Biochemist: The target is a DUF1617 family protein from Brevibacillus laterosporus: MKLANYELPTLHKILYELELTSKQSRMRTRFCKLLEDRIIEMEEEKNKLIHQYAEYDENGQIVMKKNEEGKNLFTIKDVNVAAFNREMDILMREDFILDETEERKEMLLTVSNIILNIETPFSKEDALYYDRYCEVLENLSYAK

The starting minibinder is: SDEPEFVFVLYEDEDGNPDVKMMFASELSPEQLEKVKEAARKGKLADLDGVIYVMADSSVSELVQ

The predicted pose of the binder on its target:
């Protein structure tokens, strides 16, 4: 199965928040651990990009400016915005590939059944994510 | 379509660390999205009421000429 990095946090949230029992809970938890490992790797690379492109002051500290709510925000020099956007977009669109092996069959078929039978309503953005997850999970290569 | 699919939002997380999140461009109003697109044409960040946006479309580098 294949998803982009940016698609993983919402999938993890949907699965993690479900109240499940027995086999469904065990298989969901196993799958969520695989998502967590990839999300951690993506977050590490994101932090590298932030520190590479952030504007720094004379003391080697990231330049922060306050918004209207008084929270600090980091900024990027105009000359670096295009490069930051390109590298961040590449990172977020990188494929997460989980091979459909015999060892993963029970887990992936169980998670597919869980996702395809969710009865809670989804909003616009969450509905777009949900449609994507259903498309991927309906097309698992396992024999029926 | 030539509309961007995503934007990046630059923010500070709960621990005070710099962070970035990705969101669908459709979550912005048409007015907000136009301001982000205008900033992208100039190769700049958009500052909309203290929230900083960057267009997350690989086609942005083609618009900056």
């Amino acid at each position: 199965m294949k998803l982009a990095n940016y698609e993983l946090p919402t999938l993890h949230k949907i699965l993690y928040e479900l109240e499940l029992t027995s086999k469904q809970s065990r298989m969901r938890t196993r799958f969520c651990k695989l998502l967590e490992d990839r999300i951690i790797e993506m977050e590490e690379e994101k932090n590298k990009l932030i520190h590479q492109y952030a504007e720094y002051d004379e003391n080697g500290q990231i330049v922060m400016k306050k918004n209207e709510e008084g929270k600090n925000l980091f900024t990027i020099k105009d000359v670096n915005v295009a490069a930051f956007n390109r590298e961040m977009d590449i990172l977020m669109r990188e494929d997460f590939i989980l091979d459909e092996t015999e060892e993963r069959k029970e887990m992936l078929l169980t998670v597919s059944n869980i996702i395809l039978n969710i009865e809670t309503p989804f909003s616009k953005e969450d509905a777009l994510y949900y449609d994507r997850y259903c498309e991927v999970l309906e097309n698992l290569s396992y024999a029926k | 379509s030539d509309e961007p699919e995503f934007v990046f939002v630059l923010y500070e997380d709960e621990d005070g660390n710099p962070d970035v999140k990705m969101m669908f461009a459709s979550e912005l109003s048409p007015e907000q999205l136009e301001k982000v697109k205008e900033a992208a044409r100039k190769g700049k960040l958009a500052d909309l009421d203290g929230v900083i946006y960057v267009m997350a479309d690989s086609s942005v580098s083609e618009l900056v000429q």

Structural biologist: All structures and outcomes here are computed predictions of the interface, not measurements.

Biochemist: Does the design with V20I, V54F, A56K and V60I show enhanced predicted affinity over the start?

Structural biologist: No, diminished. I20, on strand 2, keeps valine's contacts and adds target F84. But F54, on strand 4, only grazes target N85, where valine sat snugly, and the binder's D57 and S58 lose backbone hydrogen bonds to target N85 and D89. K56 and I60 offer little, so the added bulk may unseat this stretch.

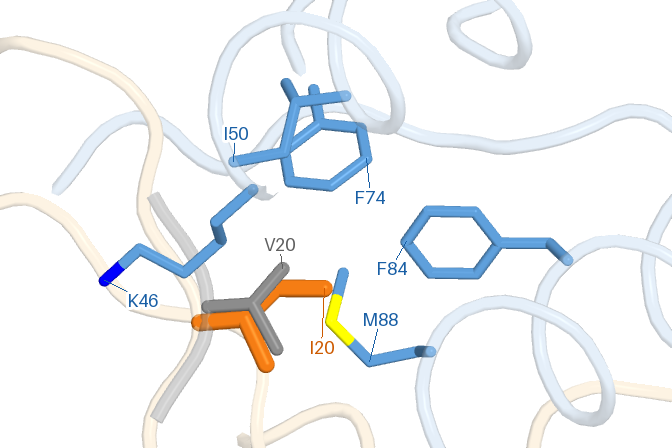
V20I beside target K46, I50, F74, F84 and M88, with the old side chain gray, the new one orange and target residues blue. Dashes in these pictures mark polar contacts in a single prediction; only those that persist from model to model count as bonds in the text.

Biochemist: True or false: relative to the start, V51E, V54L and M55Y are predicted to favor binding.

Structural biologist: True, and this becomes the working design. On strand 4, E51 forms a salt bridge with target K71, where valine had no steady partner. L54 reaches beyond target N85 to V81 and F84, plausibly filling a hydrophobic patch, while Y55 keeps the backbone bond to N85. Salt bridges to target R93 and K65 disappear, and no single mutation can take the credit.

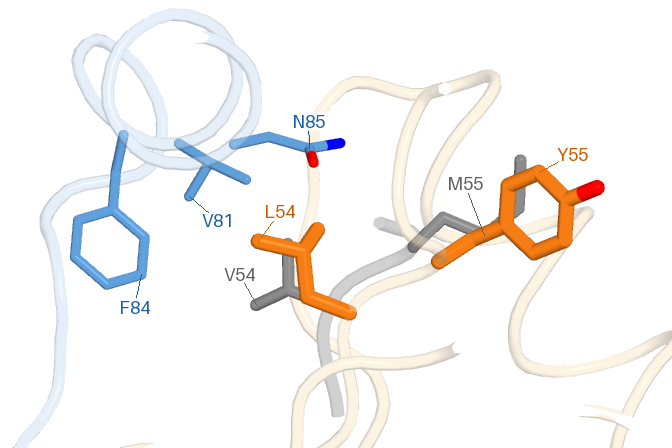
V54L and M55Y with target V81, F84 and N85.

Biochemist: Say whether E12Q, F24Q and A56G hurt or help predicted binding.

Structural biologist: They hurt. Q12, on strand 1, adds a hydrogen bond to target N72, but Q24, on strand 2, loses the ring's contacts with target L128 and Y129. The binder's D57 also loses its bond to target N85, perhaps because glycine loosens that loop.

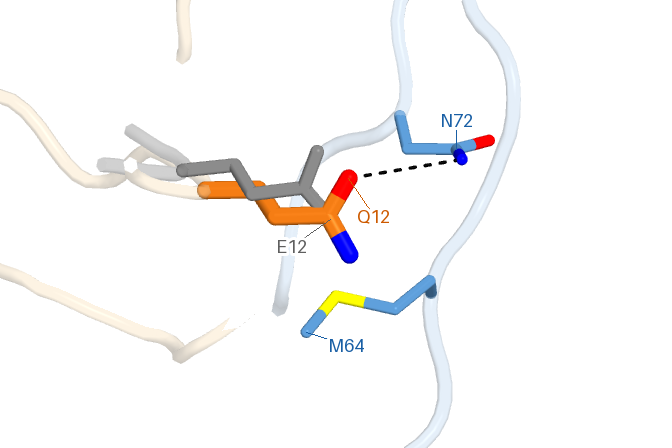
E12Q with target M64 and N72.

Biochemist: What is the predicted verdict on P18M, D19E, M22I and G50Q?

Structural biologist: Strongly detrimental. On strand 2, M18 adds target H51 and M64, E19 keeps the salt bridge to target K46, and I22 loses target Y6. Q50, in a loop, hydrogen bonds to target E69. However, the binder shifts, and its V20 and F24 lose target F74 and L128. The new contacts may come at the expense of the overall fit.

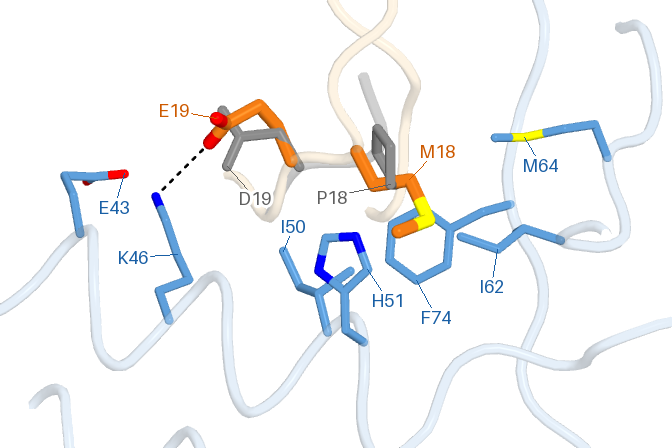
P18M and D19E with target E43, K46, I50, H51, I62, M64 and F74.

Biochemist: How would F8V, G43L and L54Y change modelled engagement with the target?

Structural biologist: They weaken it sharply, and the binder can't be placed reliably. Previously F8, on strand 1, lay against target M88, D89 and M92, L54 met V81, F84 and N85, and the binder's loop residue G43 hardly made contact. Valine might leave a cavity and tyrosine might crowd its site, but that is inference.

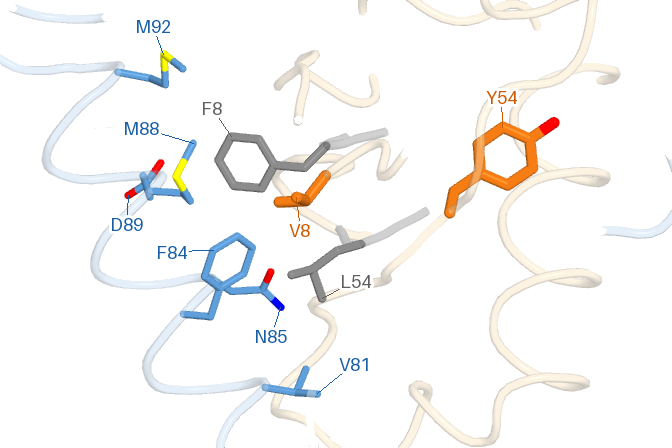
F8V and L54Y with target V81, F84, N85, M88, D89 and M92.

Biochemist: Do E12L, F24P and I52N enhance predicted affinity over the working design?

Structural biologist: No, it's comparable, so they aren't kept. L12 adds hydrophobic contact with target F74, and N52, on strand 4, trades contact with target L73 for a hydrogen bond to F74's backbone. P24 loses target L128 and Y129, so gains and losses may cancel.

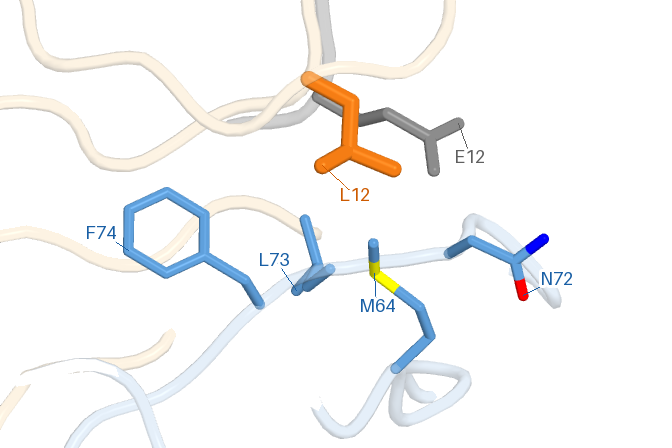
E12L with target M64, N72, L73 and F74.

Biochemist: True or false: L45F, Y55F and A56I are expected to favor binding.

Structural biologist: False; they disfavor it. In the loops, F45 adds target I76 and I56 settles against target N85 and D89. F55 keeps its backbone bond. Yet the binder's L54 loses target V81, D57 loses its bond to N85, and F24 loses L128. Larger side chains may be displacing their neighbors.

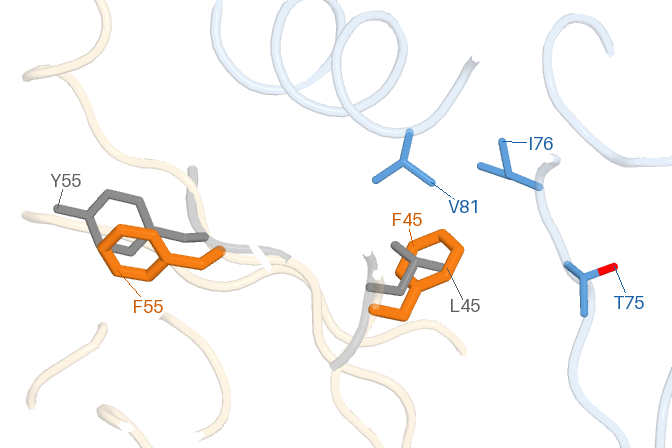
L45F and Y55F with target T75, I76 and V81.

Biochemist: Do Y55Q, A56Y and V60E help or hurt in the model?

Structural biologist: They hurt. Q55 keeps the backbone bond to target N85, and Y56 adds another while touching target D89. E60, in helix 2, finds no steady partner. Meanwhile the binder's L10, E12 and M22 lose target I76, M64 and M92, hydrophobic contacts that may be worth more.

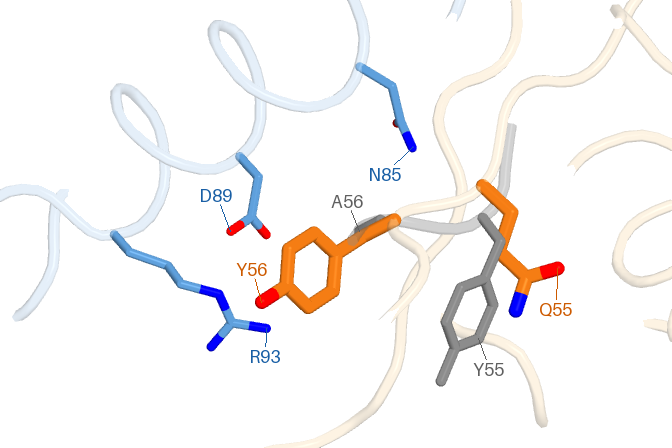
A56Y and Y55Q with target N85, D89 and R93.

Biochemist: And the computed verdict on E12Q, L45N, Y55F and D57S?

Structural biologist: Detrimental. Q12 still meets target M64 and N72, but polar N45 only brushes target V81, which leucine covered. Neither F55 nor S57 retains the backbone bond to target N85. Loosening around that target helix is a likely cause.

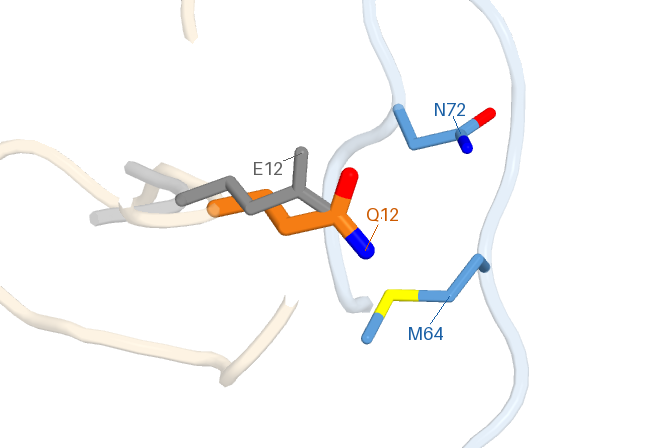
E12Q with target M64 and N72.

Biochemist: How would F6T, K44V, A56Y and L63E change predicted engagement?

Structural biologist: They weaken it. T6, on strand 1, exchanges contact with target Y6 for a hydrogen bond to R93. V44 still touches target D78, and Y56 spreads across target N85, R86 and D89. But E63, in helix 2, loses leucine's contact with R86, and the binder's L10 and L54 lose target I76 and V81. Again, lost nonpolar contact may outweigh the gains.

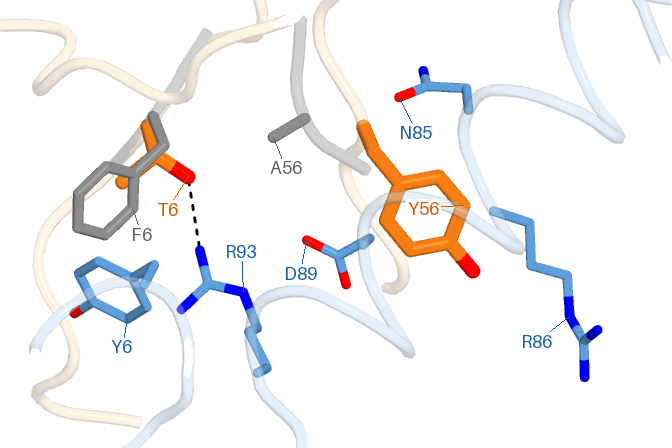
A56Y and F6T with target Y6, N85, R86, D89 and R93.

Biochemist: Is predicted affinity enhanced with L10P, D19Q, V60L and V64L?

Structural biologist: No, comparable, and the working design stands. P10, on strand 1, keeps target F74 but loses I76. Neutral Q19 gives up the salt bridge to target K46 but also escapes the like charge of target E43, possibly an even trade. Neither new leucine makes steady contact, while the binder's E3 and P4 engage target R93.

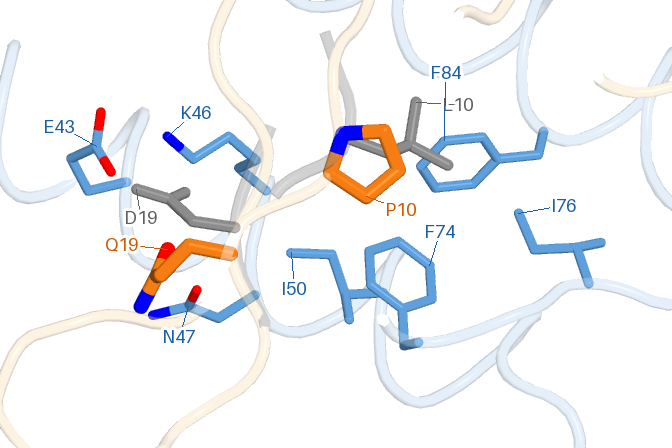
D19Q and L10P with target E43, K46, N47, I50, F74, I76 and F84.

Biochemist: True or false: F6L, I52L, D57S and V64L would favor modelled binding.

Structural biologist: True, so this is the new working design. L6 touches target R93 as well as Y6, L52 moves from target L73 to T75, and S57 keeps the backbone bond to N85. L64 has no steady contact. R93 also gains a salt bridge from the binder's E3 and a backbone bond from P4. Those appear in less favorable designs too, so they can't alone explain the gain.

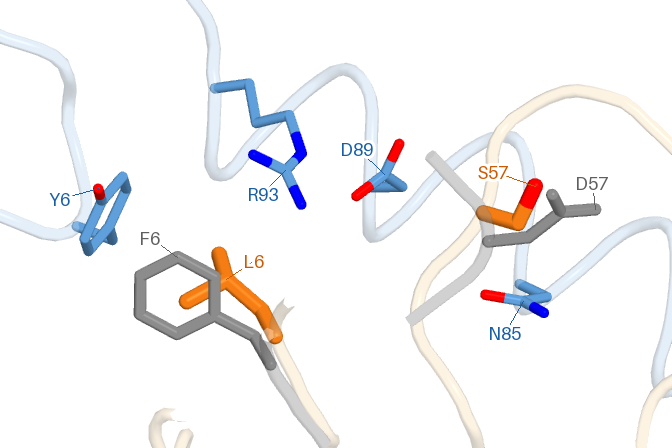
D57S and F6L with target Y6, N85, D89 and R93.

Biochemist: Are L6W, F8K, E12H and A56R predicted to hurt or help?

Structural biologist: They hurt badly, leaving no trustworthy placement. Lysine would put a charge where F8 met target M88 and M92, a plausible problem. But L6's fit against target Y6 and R93 and E12's hydrogen bond to N72 are also at stake, and arginine adds bulk to the loop, so the cause is uncertain.

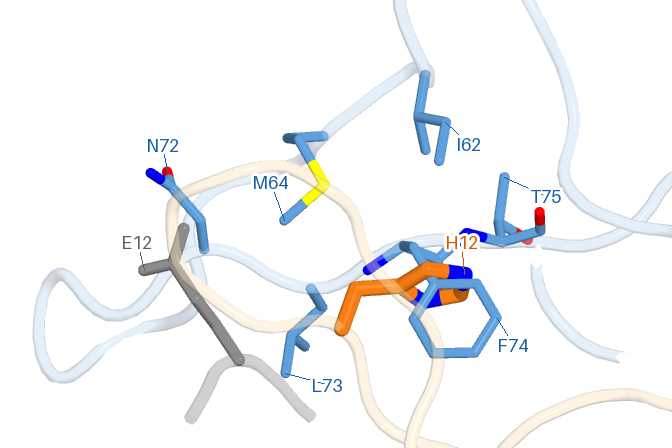
E12H, with the variant laid onto the earlier design's pose, beside target I62, M64, N72, L73, F74 and T75.

Biochemist: What verdict do the predictions give on F8W, E12M, L45M and L54I?

Structural biologist: Neutral, so the working design stays. W8 retains phenylalanine's contacts and hydrogen bonds to target N85. M12 trades target N72 for L73 and F74, M45 adds target I76, and I54 matches leucine's contacts. The binder's V20 and F24 lose target F74 and L128. Keeping hydrophobic character at 8, 45 and 54 seems tolerated.

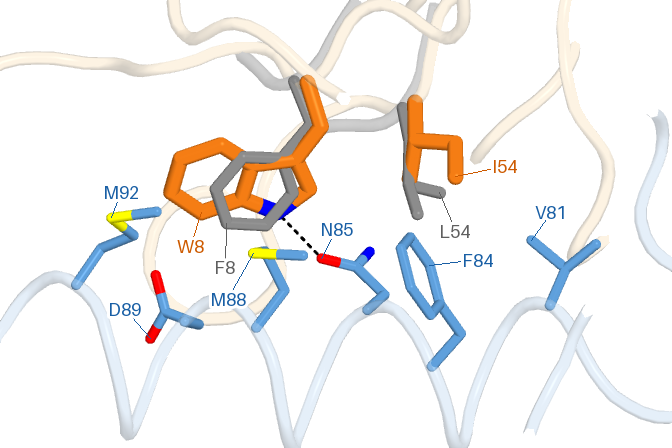
F8W and L54I with target V81, F84, N85, M88, D89 and M92.

Biochemist: How would V20E, E27L, K44F and L54S alter computed engagement?

Structural biologist: They weaken it greatly, and the model finds no dependable arrangement. V20 sat against target I50 and F74, and L54 against V81 and F84, so glutamate and serine probably suit those greasy surfaces poorly. The loop residues E27 and K44, formerly touching target E125 and D78, could also contribute.

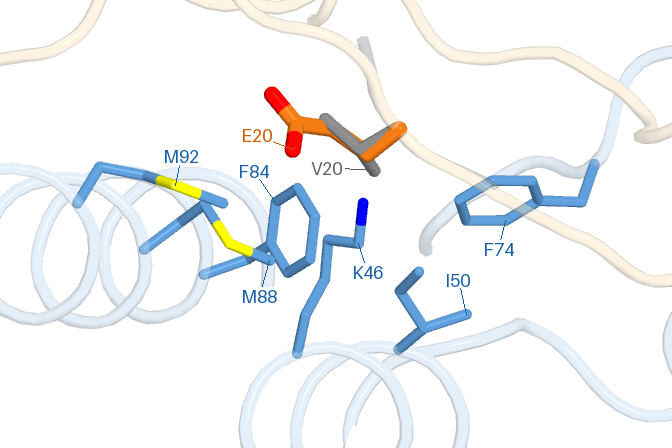
V20E with target K46, I50, F74, F84, M88 and M92.

Biochemist: Do L10M, G50T, E51S and S58Y show enhanced predicted affinity?

Structural biologist: No, it's greatly diminished. The binder shifts, and M10 trades target I76 for L73, while T50 and S51 make little contact. S58 nestled against target R86, D89 and I90, with a backbone bond to D89, whereas Y58 lies against target P9 and K13. The ring may be too large for serine's niche.

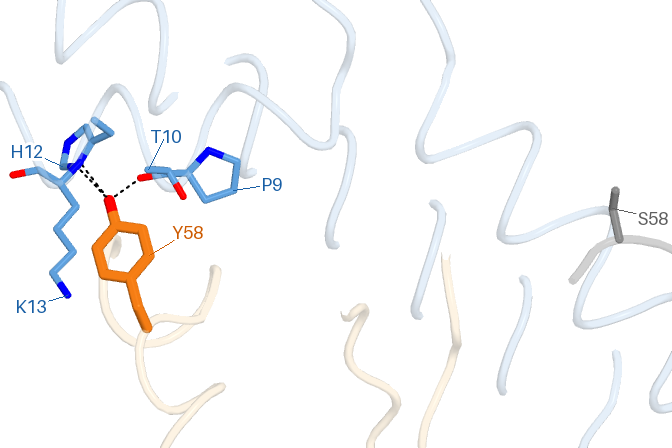
S58Y, with the old binder laid onto the new pose, beside target P9, T10, H12 and K13.

Biochemist: Which design is best overall?

Structural biologist: The one combining V51E, V54L and M55Y with F6L, I52L, D57S and V64L. Its interface is confidently modelled, and its predicted binding is far better than the start's: SDEPELVFVLYEDEDGNPDVKMMFASELSPEQLEKVKEAARKGKLADLDGELYLYASSSVSELLQ

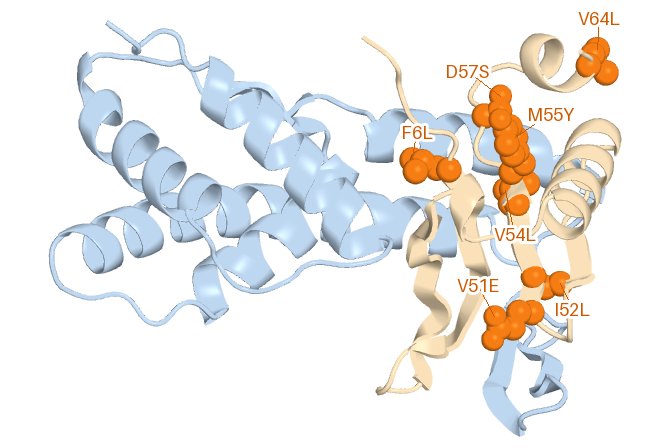
The final complex, with the target pale blue, the binder pale orange and side chains that differ from the start as orange spheres.

Biochemist: What does this target want from a binder?

Structural biologist: The predictions favor a largely hydrophobic sheet face. That means an aromatic residue at binder position 8 against target M88 and M92, leucine or isoleucine at 54 against V81 and F84, and valine at 20 against I50 and F74. The binder's L6, L10, P18, M22, F24 and L45 extend that surface, although proline at 10 or 24 is tolerated alongside other mutations.

Among polar contacts, the best design has backbone bonds from binder positions 55 and 57 to target N85, from 58 to D89 and from 20 to K46. Its acidic E3 and D19 pair with target R93 and K46, though D19 seems replaceable.

The predictions favor keeping the binder's A56 and S58, since every design altering either fares worse. They also argue against charge at 8 or 20, small residues at 8, and aromatics or serine at 54. Because the mutations all come in groups, these preferences remain inferences.